A protein surface that mixes acidic and nonpolar side chains poses an awkward chemical problem. Covering the nonpolar groups is favourable, but it can also strip water from neighbouring carboxylates, which is costly unless they find new partners. The site considered here, a set of helices and loops on transcription factor E from Thermococcus kodakarensis, is such a surface, and the binder is a nanobody (VHH). Every structure and binding outcome described below is computed, and none comes from measurement.

The target sequence is: MAKRKNKELLEIAQEIGGEEAVEVVKALEKMKEATDEELAEATGIRVNTVRRILYMLNDEGLADFKRIRDPETGWYYYYWRLETKKLPEIIRSRKMAELKKLKEMLEEETSEIYYWCGTEGHPKLTFDEAMEYEFQCPICGKMLMQYDNTHIIEELKRRIEELEIELGLKKKPRKTSKKKKSRSE

The starting nanobody is: EVQLVESGGGLVQPGRSLTLSCAASGFTDSVLGDGWYRQAPGKQRELVAAISDTRTFYADSVKGRFTISRDNAKNSIYLQMNSLRPEDTALYYCARFVRTSSGRQYEYWGQGTQVTVSS

Computed backbone of the complex, before any changes:
Amino acid sequence: MAKRKNKELLEIAQEIGGEEAVEVVKALEKMKEATDEELAEATGIRVNTVRRILYMLNDEGLADFKRIRDPETGWYYYYWRLETKKLPEIIRSRKMAELKKLKEMLEEETSEIYYWCGTEGHPKLTFDEAMEYEFQCPICGKMLMQYDNTHIIEELKRRIEELEIELGLKKKPRKTSKKKKSRSE
Amino acid sequence: EVQLVESGGGLVQPGRSLTLSCAASGFTDSVLGDGWYRQAPGKQRELVAAISDTRTFYADSVKGRFTISRDNAKNSIYLQMNSLRPEDTALYYCARFVRTSSGRQYEYWGQGTQVTVSS
């Protein structure tokens, strides 16, 4: 639990605030509960940066604080802690969003057959468009050839299946090969 | 079941002519056009000629020597190849481009017919 959930938490922290956010999360995990000043001291990161990271984590539901009043001065101190109760829910939501995006990308890559000159940034044309331009790139004039996106499609399908399995939407394929095992594809 | 079946390939001497034929069957989608590709050993497949209702296209290497045509009544596509050269040696594929009712485009290929130009 700690090892797997810890890795995913650190990945979210990296996306939120880069390496500094990862260090703040690591420090807060060790300290269990700390002020922004204590975290800044532990990490060597400026307190304003630490504070910003903590509020970004709070917005994601990954950190929360409690206020404790100093009985002598009446001042409030804010003690932060990681909130990991919602982490599985947050991770699932992020994976579902990624899955949706990957499926949209796959649909785009498989919707039509395209022709291009092979130069990045030059247009990819449908058959009708390619006929209109006499199979010449409208930018550079090179002969158009079929855009081979087989590699991209295979990668998208692989990643989609991985996410579907991780999300429990699809069952793992059986690994027991039989006499019907296909030879090298 | 869609099929494209090429015929008419063979061994010929330079300067001679061949006519390739392609019989199309089983297509129910809207046909955008047809084409002939060729692939020589160790080379990329290249489009030689294409035809639609309104346009024809020829690669520079075959302009003036090759003519694409089709006979919609026979559902057949032809490639007349004149003044053949050794560099025309390749496996020639018939292709058909269609649009489905959902608007998507697909390209179908035949098995190919070998043309060898050699003395």

Each round makes one change to the running best, initially this starting design. Residues are numbered sequentially along each chain, without an antibody numbering scheme.

## Round 1: R104N

Replacing arginine with asparagine at position 104, in the binder's third complementarity-determining region (CDR3), gives a design that ranks higher. The starting nanobody cannot be placed reliably on the target, whereas N104 now rests against target S111 and E112 and hydrogen-bonds to the S111 backbone. A short amide may suit this close approach to the main chain, although there are no earlier contacts for comparison. R104N is carried forward.

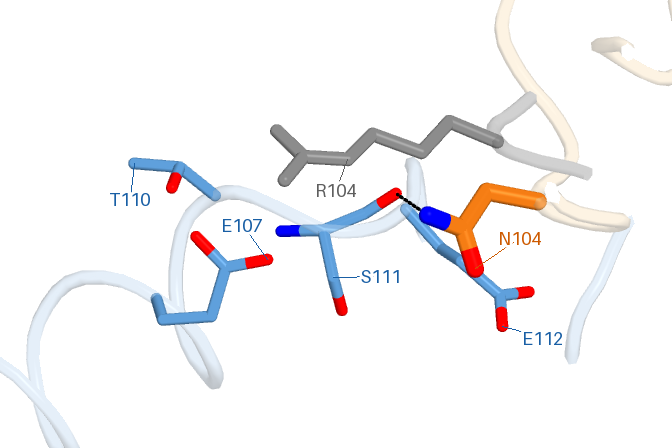
R104N is shown with the old side chain in gray, the new one in orange, and target E107, T110, S111 and E112 in blue. Each close-up shows one of several predicted models, with close polar atoms joined by dashes; a bond that most other predictions lack is treated as absent in the text.

## Round 2: F57V

With F57V in CDR2, the nanobody is predicted to bind worse. F57 lies against target E134, F135 and M143, and with valine in its place the model no longer settles on a credible complex. The broad aromatic ring probably covers this largely nonpolar patch in a way that a small, branched side chain cannot. The running best keeps F57.

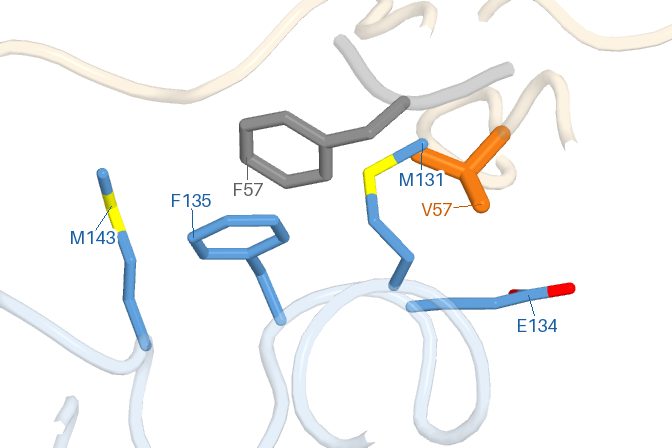
F57V is shown with target M131, E134, F135 and M143.

## Round 3: F97L

The CDR3 change F97L comes out ahead in the prediction and joins the running best. Phenylalanine contacts target F127, while leucine meets both I113 and F127, and the nanobody shifts on the target. Binder L47 reaches target M143, binder R99 moves its salt bridge from target D128 to E112, and binder Q105 forms a main-chain hydrogen bond with target S111. Binder L32 loses its packing against target F127, and binder N104 its bond to the S111 backbone. Leucine's smaller, nonplanar shape seems to allow a better seating of the whole interface.

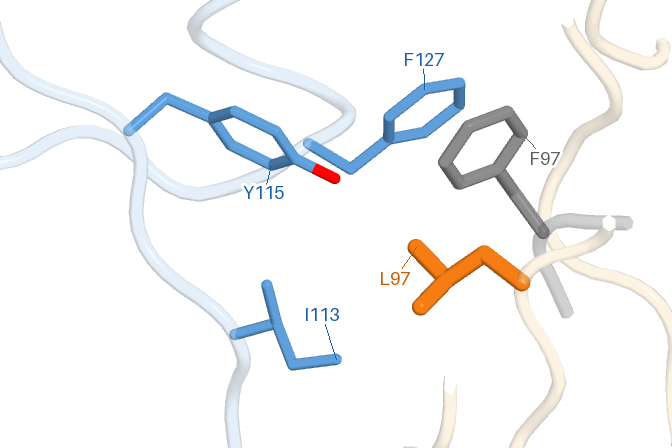
F97L appears beside target I113, Y115 and F127.

## Round 4: E107M

Predicted affinity is slightly higher when the binder's CDR3 takes E107M. The glutamate hydrogen-bonds to target Q146, whereas methionine only grazes I113, Y115 and Q146. Since a hydrogen bond is given up for very little packing, the small gain may come from removing a negative charge beside a partly nonpolar surface. This design becomes the running best.

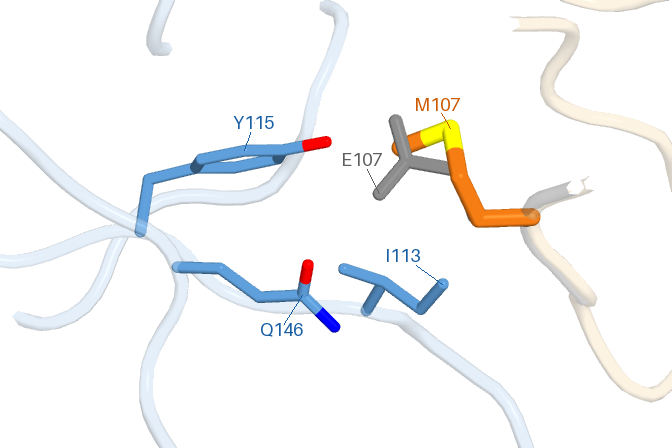
The binder's E107M is drawn with target I113, Y115 and Q146.

## Round 5: Y106E

Y106E, also in CDR3, leaves the ranking essentially unchanged. Tyrosine and glutamate each make only marginal contact with target I113, which suggests that this side chain contributes little. Elsewhere, binder N104 gains a hydrogen bond to target T110, and binder E1 comes up against the like-charged target E185. The change is not kept.

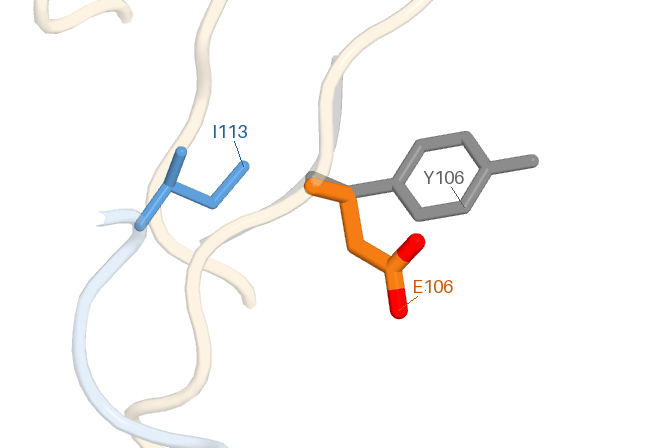
Y106E is shown next to target I113.

## Round 6: D29F

In CDR1, D29F ranks about level with the running best. Neither residue has a persistent contact with the target, so the added ring apparently has nothing to bury itself against. Binder Q105 moves its main-chain hydrogen bond from target S111 to T110 and its packing from I113 to S111, with no evident net effect. D29 stays.

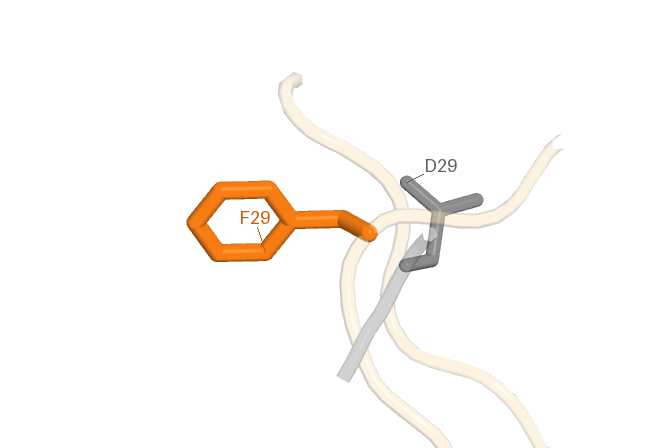
D29F is shown with no target residue near enough to draw.

## Round 7: L97T

The CDR3 variant L97T underperforms in silico by a wide margin. Leucine bridges target I113 and F127, but with threonine no dependable binding arrangement emerges. Threonine is shorter and carries a hydroxyl, so it probably both underfills this nonpolar space and is costly to bury there. Leucine is retained.

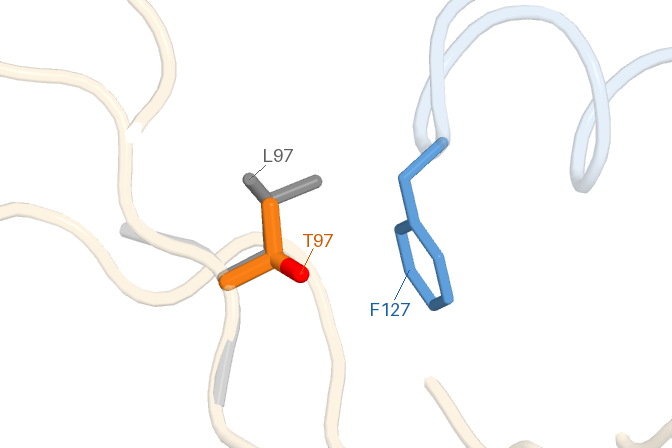
L97T is shown with target F127, with the old binder laid onto the new pose.

## Round 8: L32V

Shortening a CDR1 side chain through L32V makes no appreciable difference to predicted affinity. Leucine only brushes target F127, and valine sits more firmly against it. Binder Y106 also gains contact with target S184, while binder Q105 loses its hydrogen bond to target E112 and its packing against I113. These gains and losses may cancel, and the running best keeps L32.

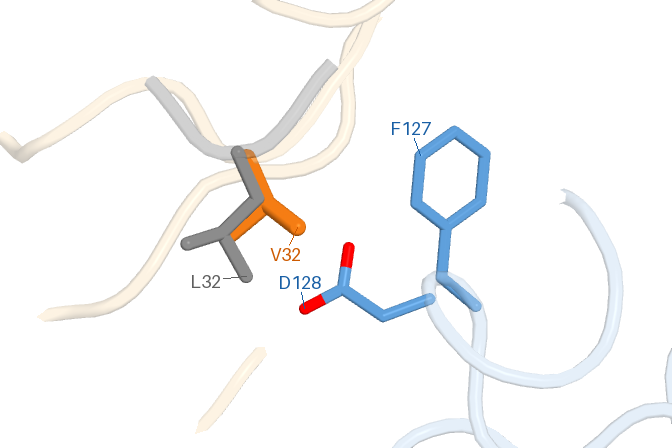
L32V appears with target F127 and D128.

## Round 9: Y106I

A design carrying Y106I in CDR3 is predicted to bind about as well as the running best. Isoleucine skims target I113 just as tyrosine does, and binder N104 picks up a hydrogen bond to target T110. Aromatic, acidic and aliphatic residues all fare alike at position 106, as expected of a peripheral side chain. Y106 remains.

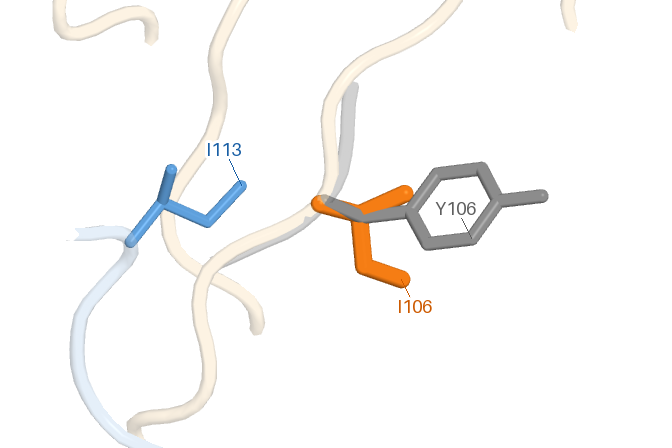
Y106I is drawn beside target I113.

## Round 10: N104R

Restoring the original CDR3 arginine through N104R yields a near tie in the prediction. In the running best, N104 has only a light touch on target T110 and S111. Arginine forms a salt bridge with the target's E107 and hydrogen-bonds to both the side chain and backbone of T110, while binder Q105 loses its bond to target E112. The advantage of asparagine in round 1 thus appears to depend on context, since it is no longer seen once L97 and M107 are present. N104 stays in place.

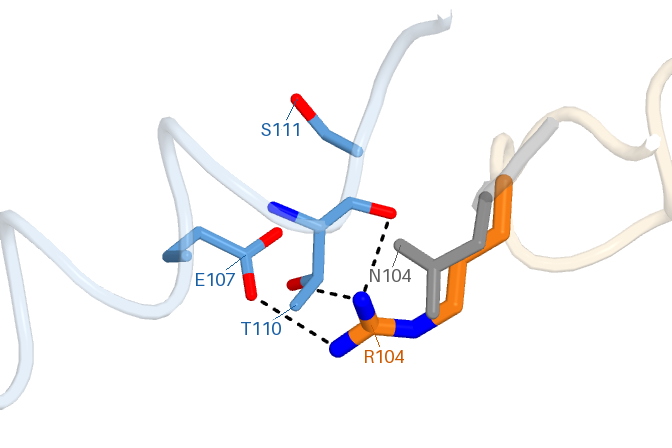
N104R is shown with the target's E107, T110 and S111.

## Round 11: S30D

Predicted affinity is lower with S30D in CDR1, and the change is discarded. Neither serine nor aspartate holds a stable contact with the target. The other differences are all gains, made by binder N104 and Q105 with target T110 and S111, so the contacts do not explain the decline. An effect on loop conformation or long-range electrostatics is possible but unproven.

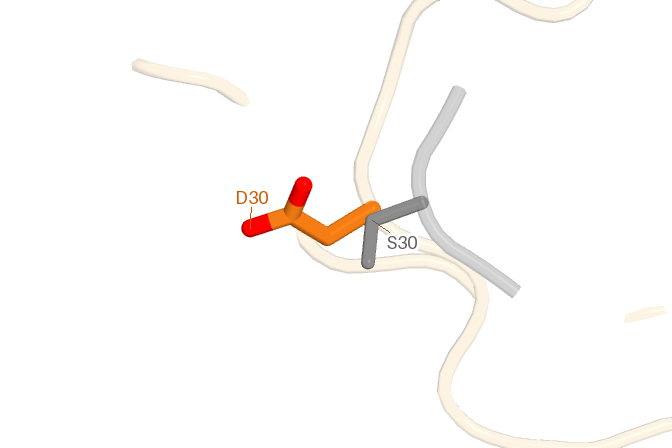
S30D is shown without target residues, as none lies close enough.

## Round 12: M107F

M107F in CDR3 comes out neither ahead nor behind in the prediction. Methionine's glancing contacts with target I113, Y115 and Q146 give way to a ring set against I113 and S182. Binder N104 and Y108 gain contacts with target S111 and S184, respectively, and binder E1 approaches the like charge of target E185. Extra nonpolar bulk here seems to bring no net benefit, and M107 is retained.

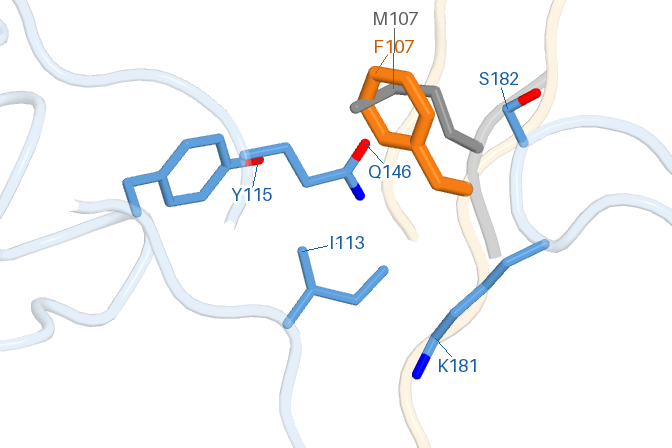
M107F appears among target I113, Y115, Q146, K181 and S182.

## Round 13: L97W

With L97W in CDR3, the design ranks far lower. Tryptophan keeps leucine's contact with target F127 and adds a hydrogen bond to Y115, but it no longer packs against I113. Binder L32 gains contacts with target F127 and D128, and binder Y37 bonds to target Y115. Against this, binder F57 loses target M131, binder R99 loses its salt bridge to target E112, and binder Q105 loses its main-chain bond to target S111. The indole is probably too bulky to fit without disturbing these other interactions. The running best keeps L97.

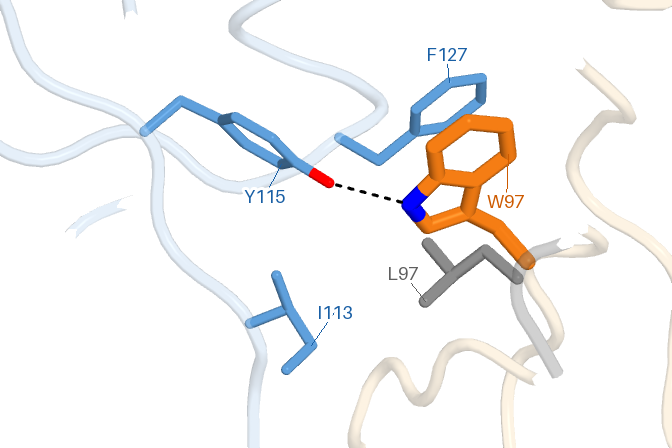
L97W is drawn with target I113, Y115 and F127.

## Round 14: L97A

L97A, at the same CDR3 position, is predicted to bind much worse and is set aside. Where leucine spans target I113 and F127, alanine leaves the nanobody without a reliable placement. Alanine is nonpolar, so its failure alongside threonine suggests that lost volume is enough to do the damage. Given the poorer results for phenylalanine and tryptophan, the position appears to have a narrow optimum of size and shape.

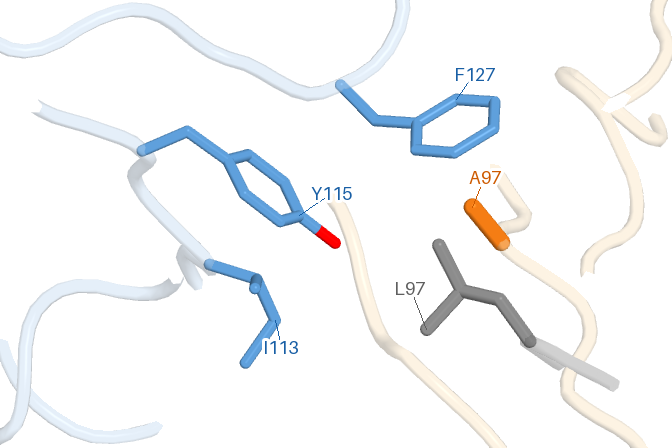
L97A is shown beside target I113, Y115 and F127.

## Round 15: N104H

The ranking holds roughly steady with the CDR3 change N104H. Histidine sits more closely against target T110 and S111 than asparagine does, and it hydrogen-bonds to the target's E107. Binder Q105, however, loses its bond to target E112 and its packing against I113. As with arginine, gains at position 104 may be offset by losses next door, and the change is not adopted.

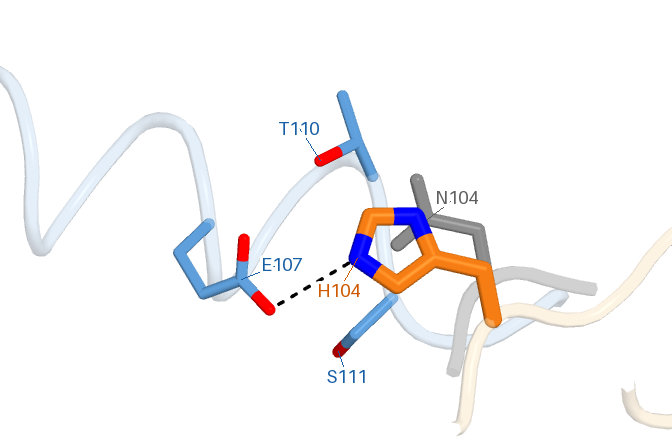
N104H appears with the target's E107, T110 and S111.

## Round 16: M107T

In silico, the CDR3 variant M107T performs on a par with the running best. Threonine replaces methionine's faint contacts with a hydrogen bond to target Q146. Binder R45 gains a salt bridge to target E185, and binder N104 engages target T110 and S111. The original glutamate also bonds to Q146 yet ranks slightly below methionine, so lack of charge is a plausible common feature of the three better residues at this position. M107 stays.

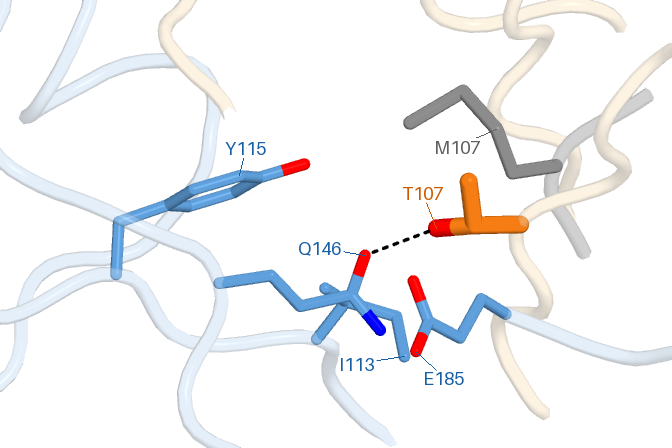
M107T is drawn with target I113, Y115, Q146 and E185.

## Round 17: Y106V

Predicted affinity is about the same after Y106V in CDR3. Valine, like tyrosine, scarcely reaches target I113. Binder N104 gains packing against target S111 as binder Q105 loses it against I113. The result again points to a tolerant position, and the running best is unchanged.

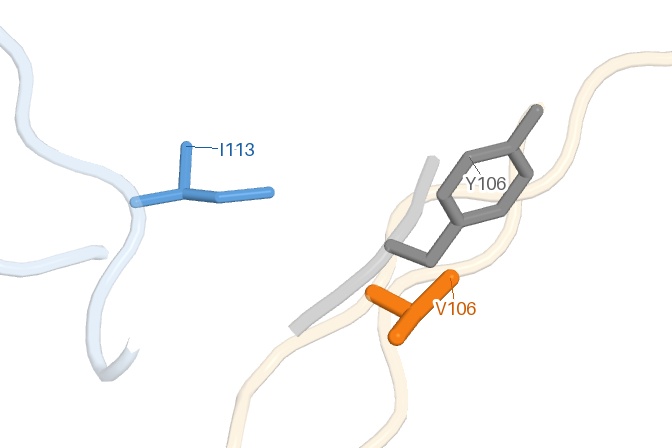
Y106V is shown alongside target I113.

## Round 18: N104G

N104G in CDR3 comes out behind in the prediction and is not kept. Glycine preserves asparagine's slight contact with target T110 and S111, while binder Q105 moves its main-chain bond from target S111 to T110 and settles against S111. The same switch carries no net penalty in round 6, so it is unlikely to be the whole explanation. Since asparagine, arginine and histidine are all tolerated in this background, glycine may simply leave the loop too flexible.

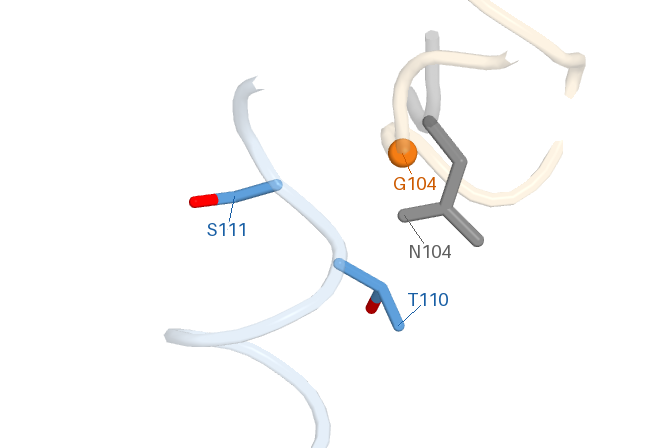
N104G appears with target T110 and S111.

## The resulting design and its interface

The best design overall carries R104N, F97L and E107M. It ranks far higher than the starting nanobody, and its interface is predicted with moderate confidence.

Its sequence is: EVQLVESGGGLVQPGRSLTLSCAASGFTDSVLGDGWYRQAPGKQRELVAAISDTRTFYADSVKGRFTISRDNAKNSIYLQMNSLRPEDTALYYCARLVRTSSGNQYMYWGQGTQVTVSS

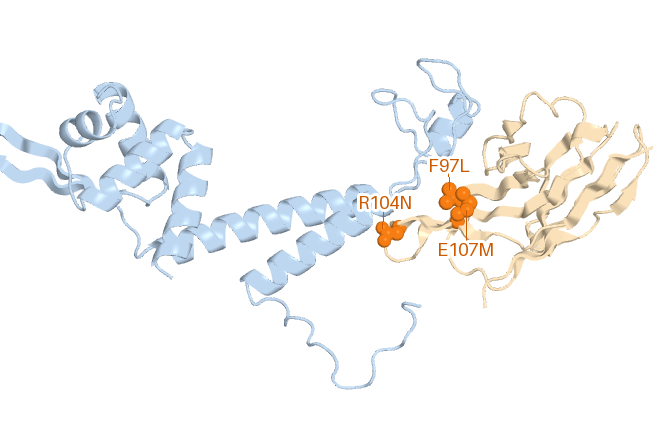
The whole final complex is shown with the target in pale blue, the binder in pale orange, and the side chains that differ from the start as orange spheres.

The predictions favor a binder with two nonpolar anchors. One is a medium-sized aliphatic side chain at position 97, where leucine fits against target I113 and F127. The other is the aromatic ring of F57, lying across target M131, E134, F135 and M143. Around this second anchor, the binder's framework residue L47 meets target F135, and its CDR2 residues A50 and R55 meet target M131, with R55 also reaching E132.

Polar contacts from CDR3 complete the modelled interface. Binder R99 supplies a positive charge for target E112. Binder Q105 pairs its backbone with that of target S111, hydrogen-bonds to E112 and the I113 backbone, and lies against both of those residues. Positions 47, 50, 55, 99 and 105 are never varied, so their roles rest on the predicted structure alone.

Elsewhere the predictions are more permissive. They lean slightly toward an uncharged residue at binder position 107, accept several polar side chains at 104, and are indifferent to the changes tried at 29, 32 and 106, even when contacts are added. They disfavor glycine at 104, aspartate at 30 and valine in place of the ring at 57, and they weigh most heavily against a small or very bulky side chain at 97.